Side chain choices for a nanobody against a DUF3221 domain-containing protein

The surface this nanobody covered on its target, a DUF3221 domain-containing protein, was made of strands, a short helical stretch and neighbouring loops, with hydrophobic side chains lying among polar and charged ones. All structures and outcomes here were computed, and none was measured in an assay.

Target sequence: MKCCSYKKGIIVEINKDISDEFIFITIAEDVNNIYTFVRLVYSNATIILDCEYNEISVEQLDLGDTVFVYHSNIMTMSIPPQTQAYIIEVK

Starting nanobody: EVQLVESGGGLVQPGRSLTLSCAASGSISNTFLSGWYRQAPGKQRELVAAIVLTSELYADSVKGRFTISRDNAKNSIYLQMNSLRPEDTALYYCARFTESVDGKEYWGQGTQVTVSS

Co-folded model of the target and the binder:
């Protein structure tokens, strides 16, 4: 059975300029360690929840927000690794 | 091969300012992070300030006191360090990290900053 993966981090960059379809959100578990940085792909299928589990828009995300992310088990081998975000929970 | 060279370190009294510079010998394409790291004796290297794509990132201990900037025409980044404290004493390294499957790390040799009475 294939399962999602889970990651916690803070948002360090939000990029809307690369694609008309996708927004790219970089999070870091440890800002001192670049190998903990992950680039998340936000699409129209991605759900963003606030701390009360209300759905919010991607425009309500800010740099410095702490998020818990459920994402694809498939990640690119690049630096930073890139993966599809399924659910982003803002804390 | 592109090389990073830091300058601007030294011995200063608490409360004073320094500007660190880091020049690259050539252009580095696909830069994901350009930044400054520091390492004090007996501690692990830590991020001080960085430009991550278009966003600035600062360690909590330096927010409001340090400012990172860059000059792409000179292939250089800078760290303006104001209100220096003894705990800022460290060897400061310039670094650049490129993105993509061929990602590379570029590091300078480091410049010492000592803040002491």
């Amino acid at each position: 059975m294939k399962c999602c993966s889970y990651k916690k981090g803070i948002i360090v960059e939000i990029n809307k300029d690369i694609s008309d379809e996708f927004i790219f959100i970089t999070i870091a578990e440890d800002v001192n360690n670049i190998y903990t940085f992950v680039r998340l792909v936000y699409s129209n299928a991605t759900i963003i929840l606030d701390c009360e589990y209300n759905e919010i828009s991607v425009e309500q995300l800010d740099l410095g927000d702490t998020v818990f992310v459920y994402h694809s088990n498939i990640m690119t081998m690049s630096i930073p690794p890139q993966t599809q975000a399924y659910i982003i929970e803002v804390k | 091969e592109v090389q990073l060279v830091e300058s601007g370190g030294g011995l200063v009294q608490p409360g004073r300012s320094l500007t660190l510079s880091c020049a690259a010998s050539g252009s580095i394409s696909n830069t994901f992070l350009s930044g400054w790291y520091r390492q004090a004796p007996g501690k692990q290297r830590e991020l001080v300030a960085a430009i991550v794509l278009t966003s600035e990132l600062y360690a909590d201990s330096v927010k409001g006191r340090f400012t990172i900037s860059r000059d792409n025409a000179k292939n250089s980044i800078y760290l303006q360090m104001n209100s220096l404290r003894p705990e800022d004493t460290a060897l400061y390294y310039c670094a650049r990290f490129t993105e993509s499957v061929d990602g590379k790390e570029y590091w300078g040799q480091g410049t010492q900053v000592t803040v002491s009475s």

Numbering runs sequentially along each chain, not by an antibody scheme. Each candidate carried one edit and was compared with the parent sequence, meaning the best design up to that point.

Here was the call for Thr54 to Gly in CDR2: predicted binding was down. The threonine had hydrogen bonded to target Glu13, and the candidate had no reliable pose. Glycine has no hydroxyl to offer and also loosens the backbone, so either effect could have been responsible.

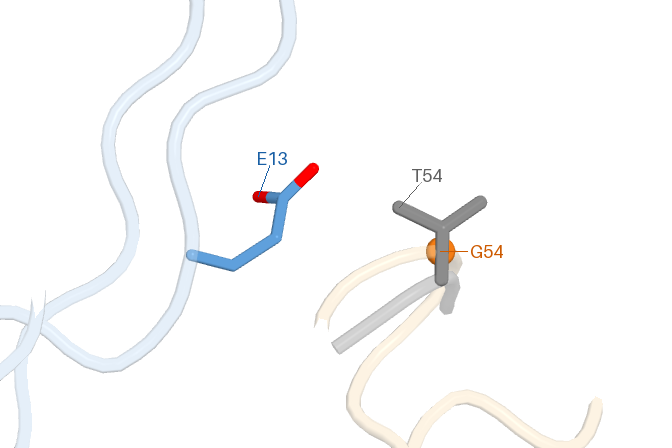
Thr54 to Gly beside target Glu13, with the old side chain in gray, the new residue in orange and the target in blue. Throughout, dashed lines are the polar contacts of just the one model drawn; only those that persist from model to model count as bonds in the text.

The way I saw it, Leu57 to Ser in CDR2 was a large loss for predicted binding. Leucine had rested against target Val12 and Val31, and with serine the nanobody could not be placed confidently. A small polar group was probably poor cover for those two hydrophobic side chains.

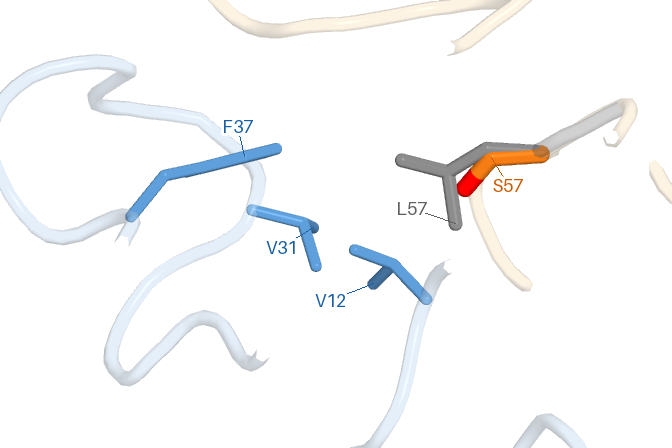
Leu57 to Ser, overlaid on the parent pose, with target Val12, Val31 and Phe37.

Next came Leu33 to Ile in CDR1. It hurt modelled binding badly. Leucine had touched target Ile34 and Phe37, whereas the candidate yielded no trustworthy complex. Isoleucine has the same size and similar hydrophobicity but branches closer to the backbone, which suggested that shape mattered here.

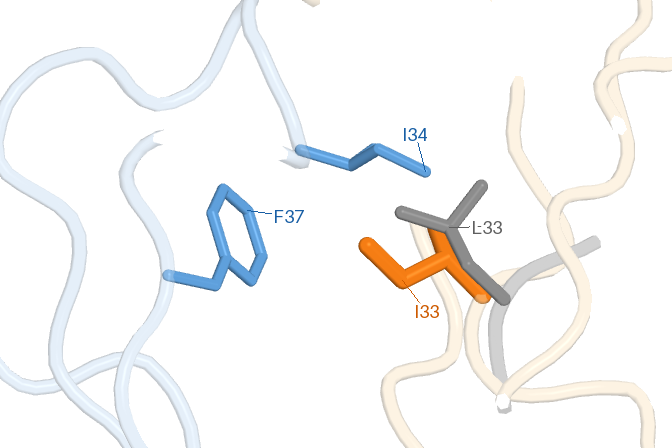
Leu33 to Ile with target Ile34 and Phe37.

With Phe32 to Glu installed in CDR1, the nanobody was predicted to be a far inferior binder. The ring had sat among target Thr26, Ile34, Phe37 and Pro80. No dependable pose emerged with glutamate, plausibly because burying a charge in that largely nonpolar patch was costly.

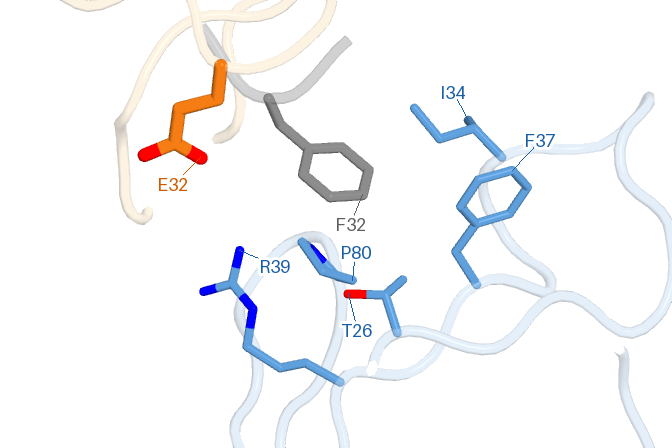
Phe32 to Glu, overlaid on the parent pose, with target Thr26, Ile34, Phe37, Arg39 and Pro80.

For Gly103 to Pro in CDR3, the call was that predicted binding went up. Glycine had made no consistent contact, while proline lay against target Ile79. Binder Ser55 also reached target Leu63, and binder Glu99 reached target Pro80. The ring likely added nonpolar surface while stiffening the loop. This candidate became the parent sequence.

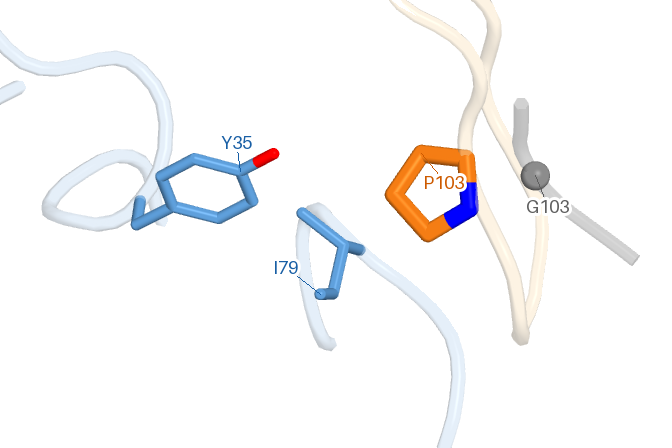
Gly103 to Pro with target Tyr35 and Ile79.

As I read it, Ser100 to Glu in CDR3 was a heavy loss for computed binding. Serine had formed a backbone-to-backbone hydrogen bond with target Ile79, and the candidate's placement was uncertain. Glutamate could in principle make the same bond, so its bulk or charge was the likelier problem.

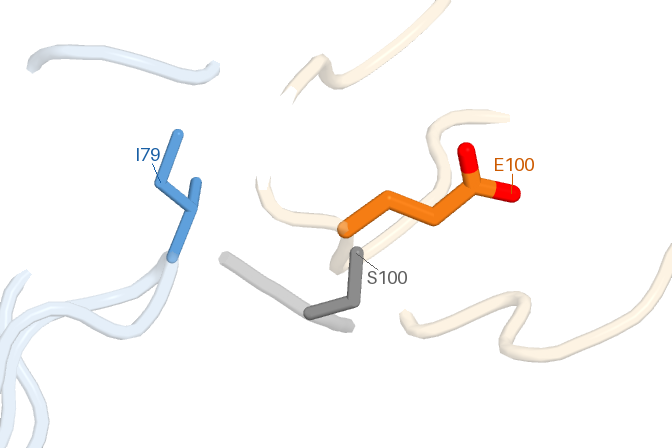
Ser100 to Glu with target Ile79.

Then there was Phe97 to Val in CDR3. It sharply reduced predicted binding. Phenylalanine had leaned on Ile34 in the target's helix, and the valine version found no convincing pose. Valine is hydrophobic too, but it may have been too short to fill the space the ring left.

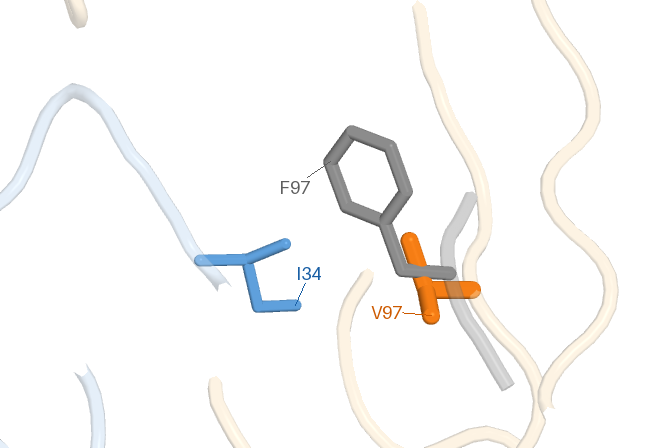
Phe97 to Val, overlaid on the parent pose, with target Ile34.

With Leu53 to Val in CDR2, the nanobody was modelled as a superior binder. Both side chains touched target Glu13, but binder Ser55 gained a hydrogen bond to the backbone of target Ile14. The shorter side chain perhaps let the loop settle closer to that strand. The edit was carried forward alongside Pro103.

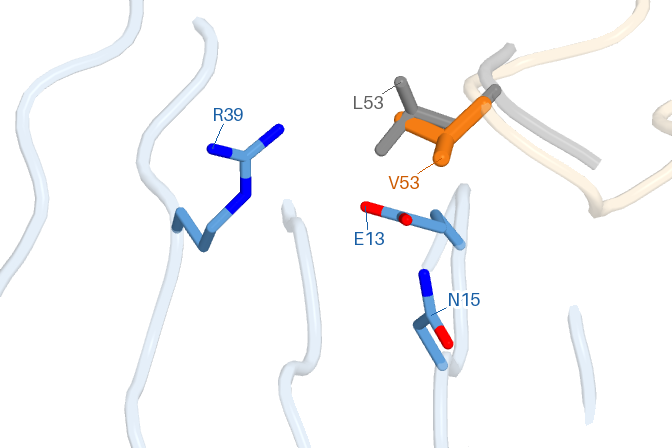
Leu53 to Val with target Glu13, Asn15 and Arg39.

The call on Phe32 to Leu in CDR1 was that expected binding rose. Leucine kept the contacts with target Phe37 and Pro80 that phenylalanine had in the parent sequence. Binder framework residue Tyr37 newly met target Val31 and Asn32, hydrogen bonding to the Val31 backbone. In exchange, binder Leu47 and Glu105 lost hydrogen bonds to target Asn32 and Tyr35, respectively, and binder Val101 left target Met77. A smaller residue that stayed nonpolar may have allowed better seating overall. This edit joined the parent sequence.

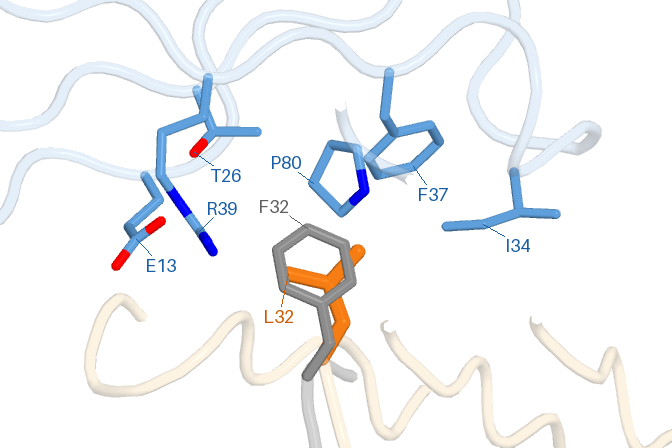
Phe32 to Leu with target residues including Ile34, Phe37 and Pro80.

To my eye, Pro103 to Leu in CDR3 was a major loss for predicted binding. Both residues touched target Ile34, Tyr35 and Ile79, so the local contacts did not explain it. Elsewhere, binder Leu32 traded target Phe37 for Ile34 and binder Tyr37 lost its hold on target Val31, although the hydrogen bonds from binder Leu47 and Glu105 returned. Since proline outranked both glycine and leucine, its backbone constraint probably mattered.

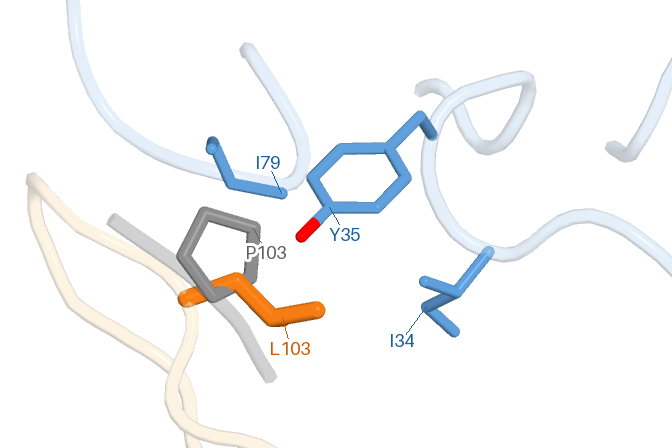
Pro103 to Leu with target Ile34, Tyr35 and Ile79.

The next candidate carried Ser100 to Tyr in CDR3. It hurt computed binding severely. The backbone bond to target Ile79 survived, the ring reached target Ser78, and binder Leu32 picked up target Ile34. However, binder Val101 lost target Ser78 and binder Pro103 lost target Ile34. Taken with the glutamate result, this suggested that the loop accommodated larger residues poorly here.

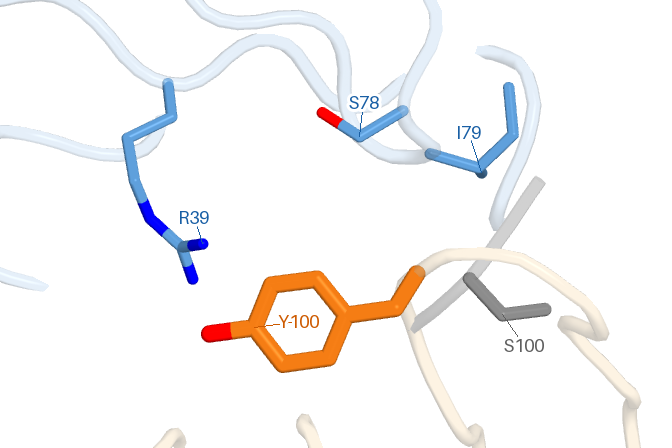
Ser100 to Tyr with target Arg39, Ser78 and Ile79.

With Val53 to Lys in CDR2, the prediction was for an inferior binder. Valine had lain against target Glu13, so a salt bridge might have seemed likely. Instead, the nanobody adopted a different pose, with lysine against the target's Tyr53. A nearby opposite charge was no guarantee of pairing.

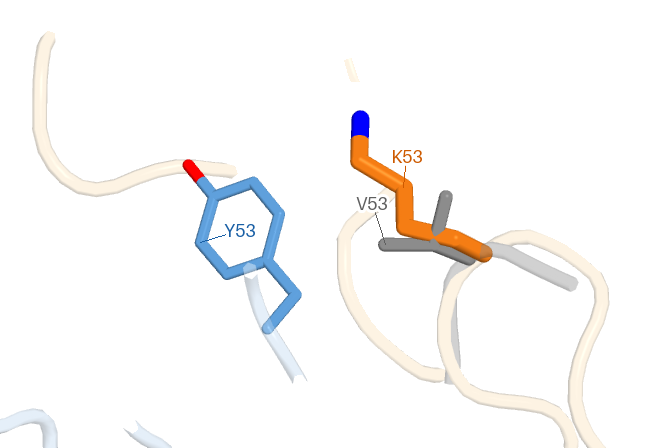
Val53 to Lys with target Tyr53, the parent overlaid on the new pose.

Here was the call for Glu56 to Ser in CDR2: modelled binding fell. Both residues only grazed target Leu63, so the contacts offered no explanation, and glutamate stayed in the parent sequence.

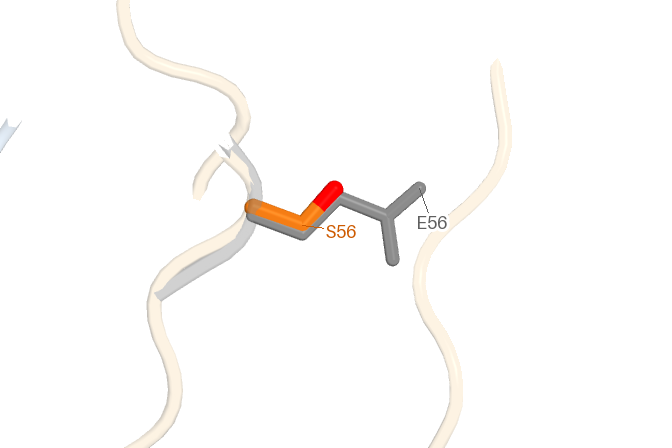
Glu56 to Ser, with no target residue near enough to draw.

I read Leu33 to Tyr in CDR1 as a large loss for predicted binding. In the parent sequence, leucine touched target Phe37, and with tyrosine no credible arrangement was found. Together with the isoleucine result, this pointed to a snug site that tolerated neither different branching nor a bigger ring.

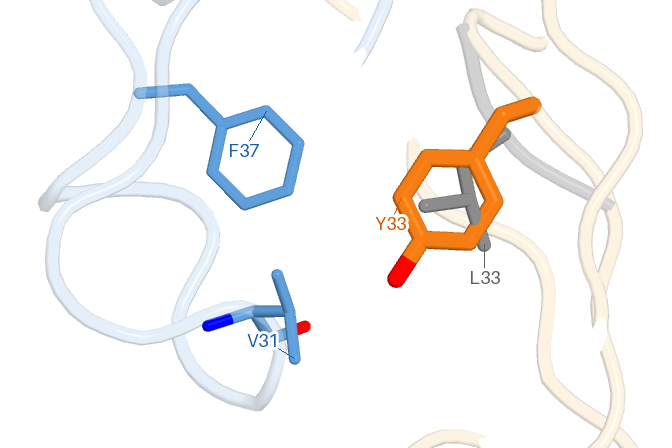
Leu33 to Tyr, overlaid on the parent pose, with target Val31 and Phe37.

That brought up Val53 to Thr in CDR2. It left predicted binding about the same. Threonine, shaped much like valine, replaced packing against target Glu13 with a hydrogen bond. The backbone of binder Ser100 gained a hydrogen bond to target Ser78, while binder Val101 lost contact there. Compact shape seemed to count more than polarity, and the parent sequence kept valine.

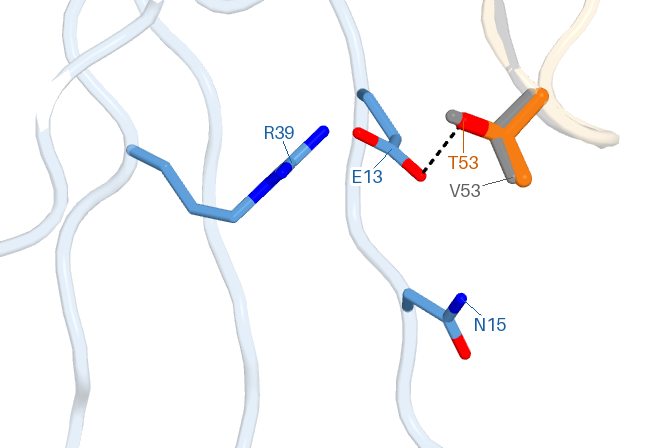
Val53 to Thr with target Glu13, Asn15 and Arg39.

With Val101 to Leu installed in CDR3, the nanobody was expected to be a weaker binder. The side chain's contact moved from target Ser78 to Met77. Leucine against methionine is reasonable chemistry, so the cause was unclear, though the longer reach may have suited this loop less well.

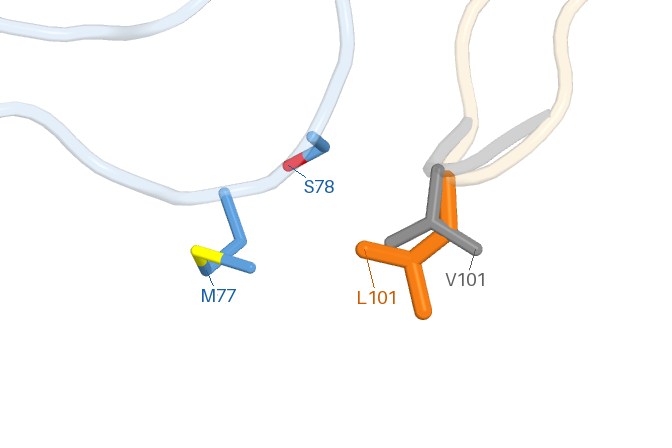
Val101 to Leu with target Met77 and Ser78.

The best design overall combined Phe32 to Leu, Leu53 to Val and Gly103 to Pro. Its predicted binding was far better than that of the start, and its interface was modelled with confidence.

Final nanobody: EVQLVESGGGLVQPGRSLTLSCAASGSISNTLLSGWYRQAPGKQRELVAAIVVTSELYADSVKGRFTISRDNAKNSIYLQMNSLRPEDTALYYCARFTESVDPKEYWGQGTQVTVSS

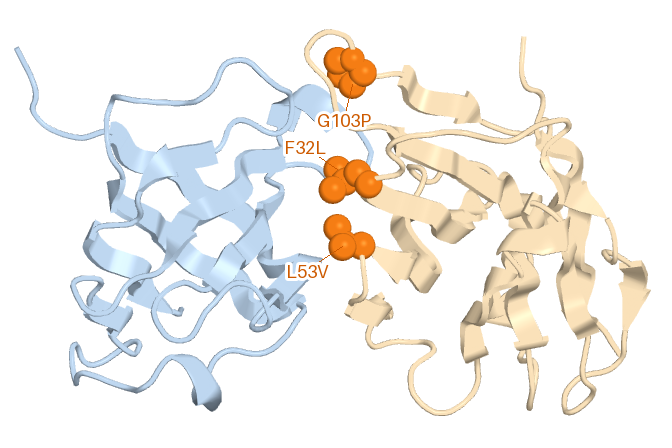
The final complex, with the target in pale blue, the binder in pale orange and side chains that differ from the start as orange spheres.

The predictions favored well-fitted hydrophobic side chains at the core: binder Leu32 and Leu33 on target Phe37, binder Phe97 on target Ile34 and Phe37, and binder Leu57 on target Val12 and Leu63. Beside target Glu13, they favored a compact valine or threonine at binder position 53, with Thr54 and Glu56 retained nearby. In CDR3, they favored a rigid Pro103, Val101 over leucine, and a small Ser100 bonded through its backbone to target Ile79. The final model also held a salt bridge from binder Glu99 to target Arg39 and framework contacts with target Val31 and Asn32, though no edit tested those directly.

The edits to avoid, by these predictions, were those that put charge at binder positions 32 or 53, shrank the hydrophobic residues at 57 or 97, reshaped Leu33, enlarged Ser100 or gave up the proline at 103.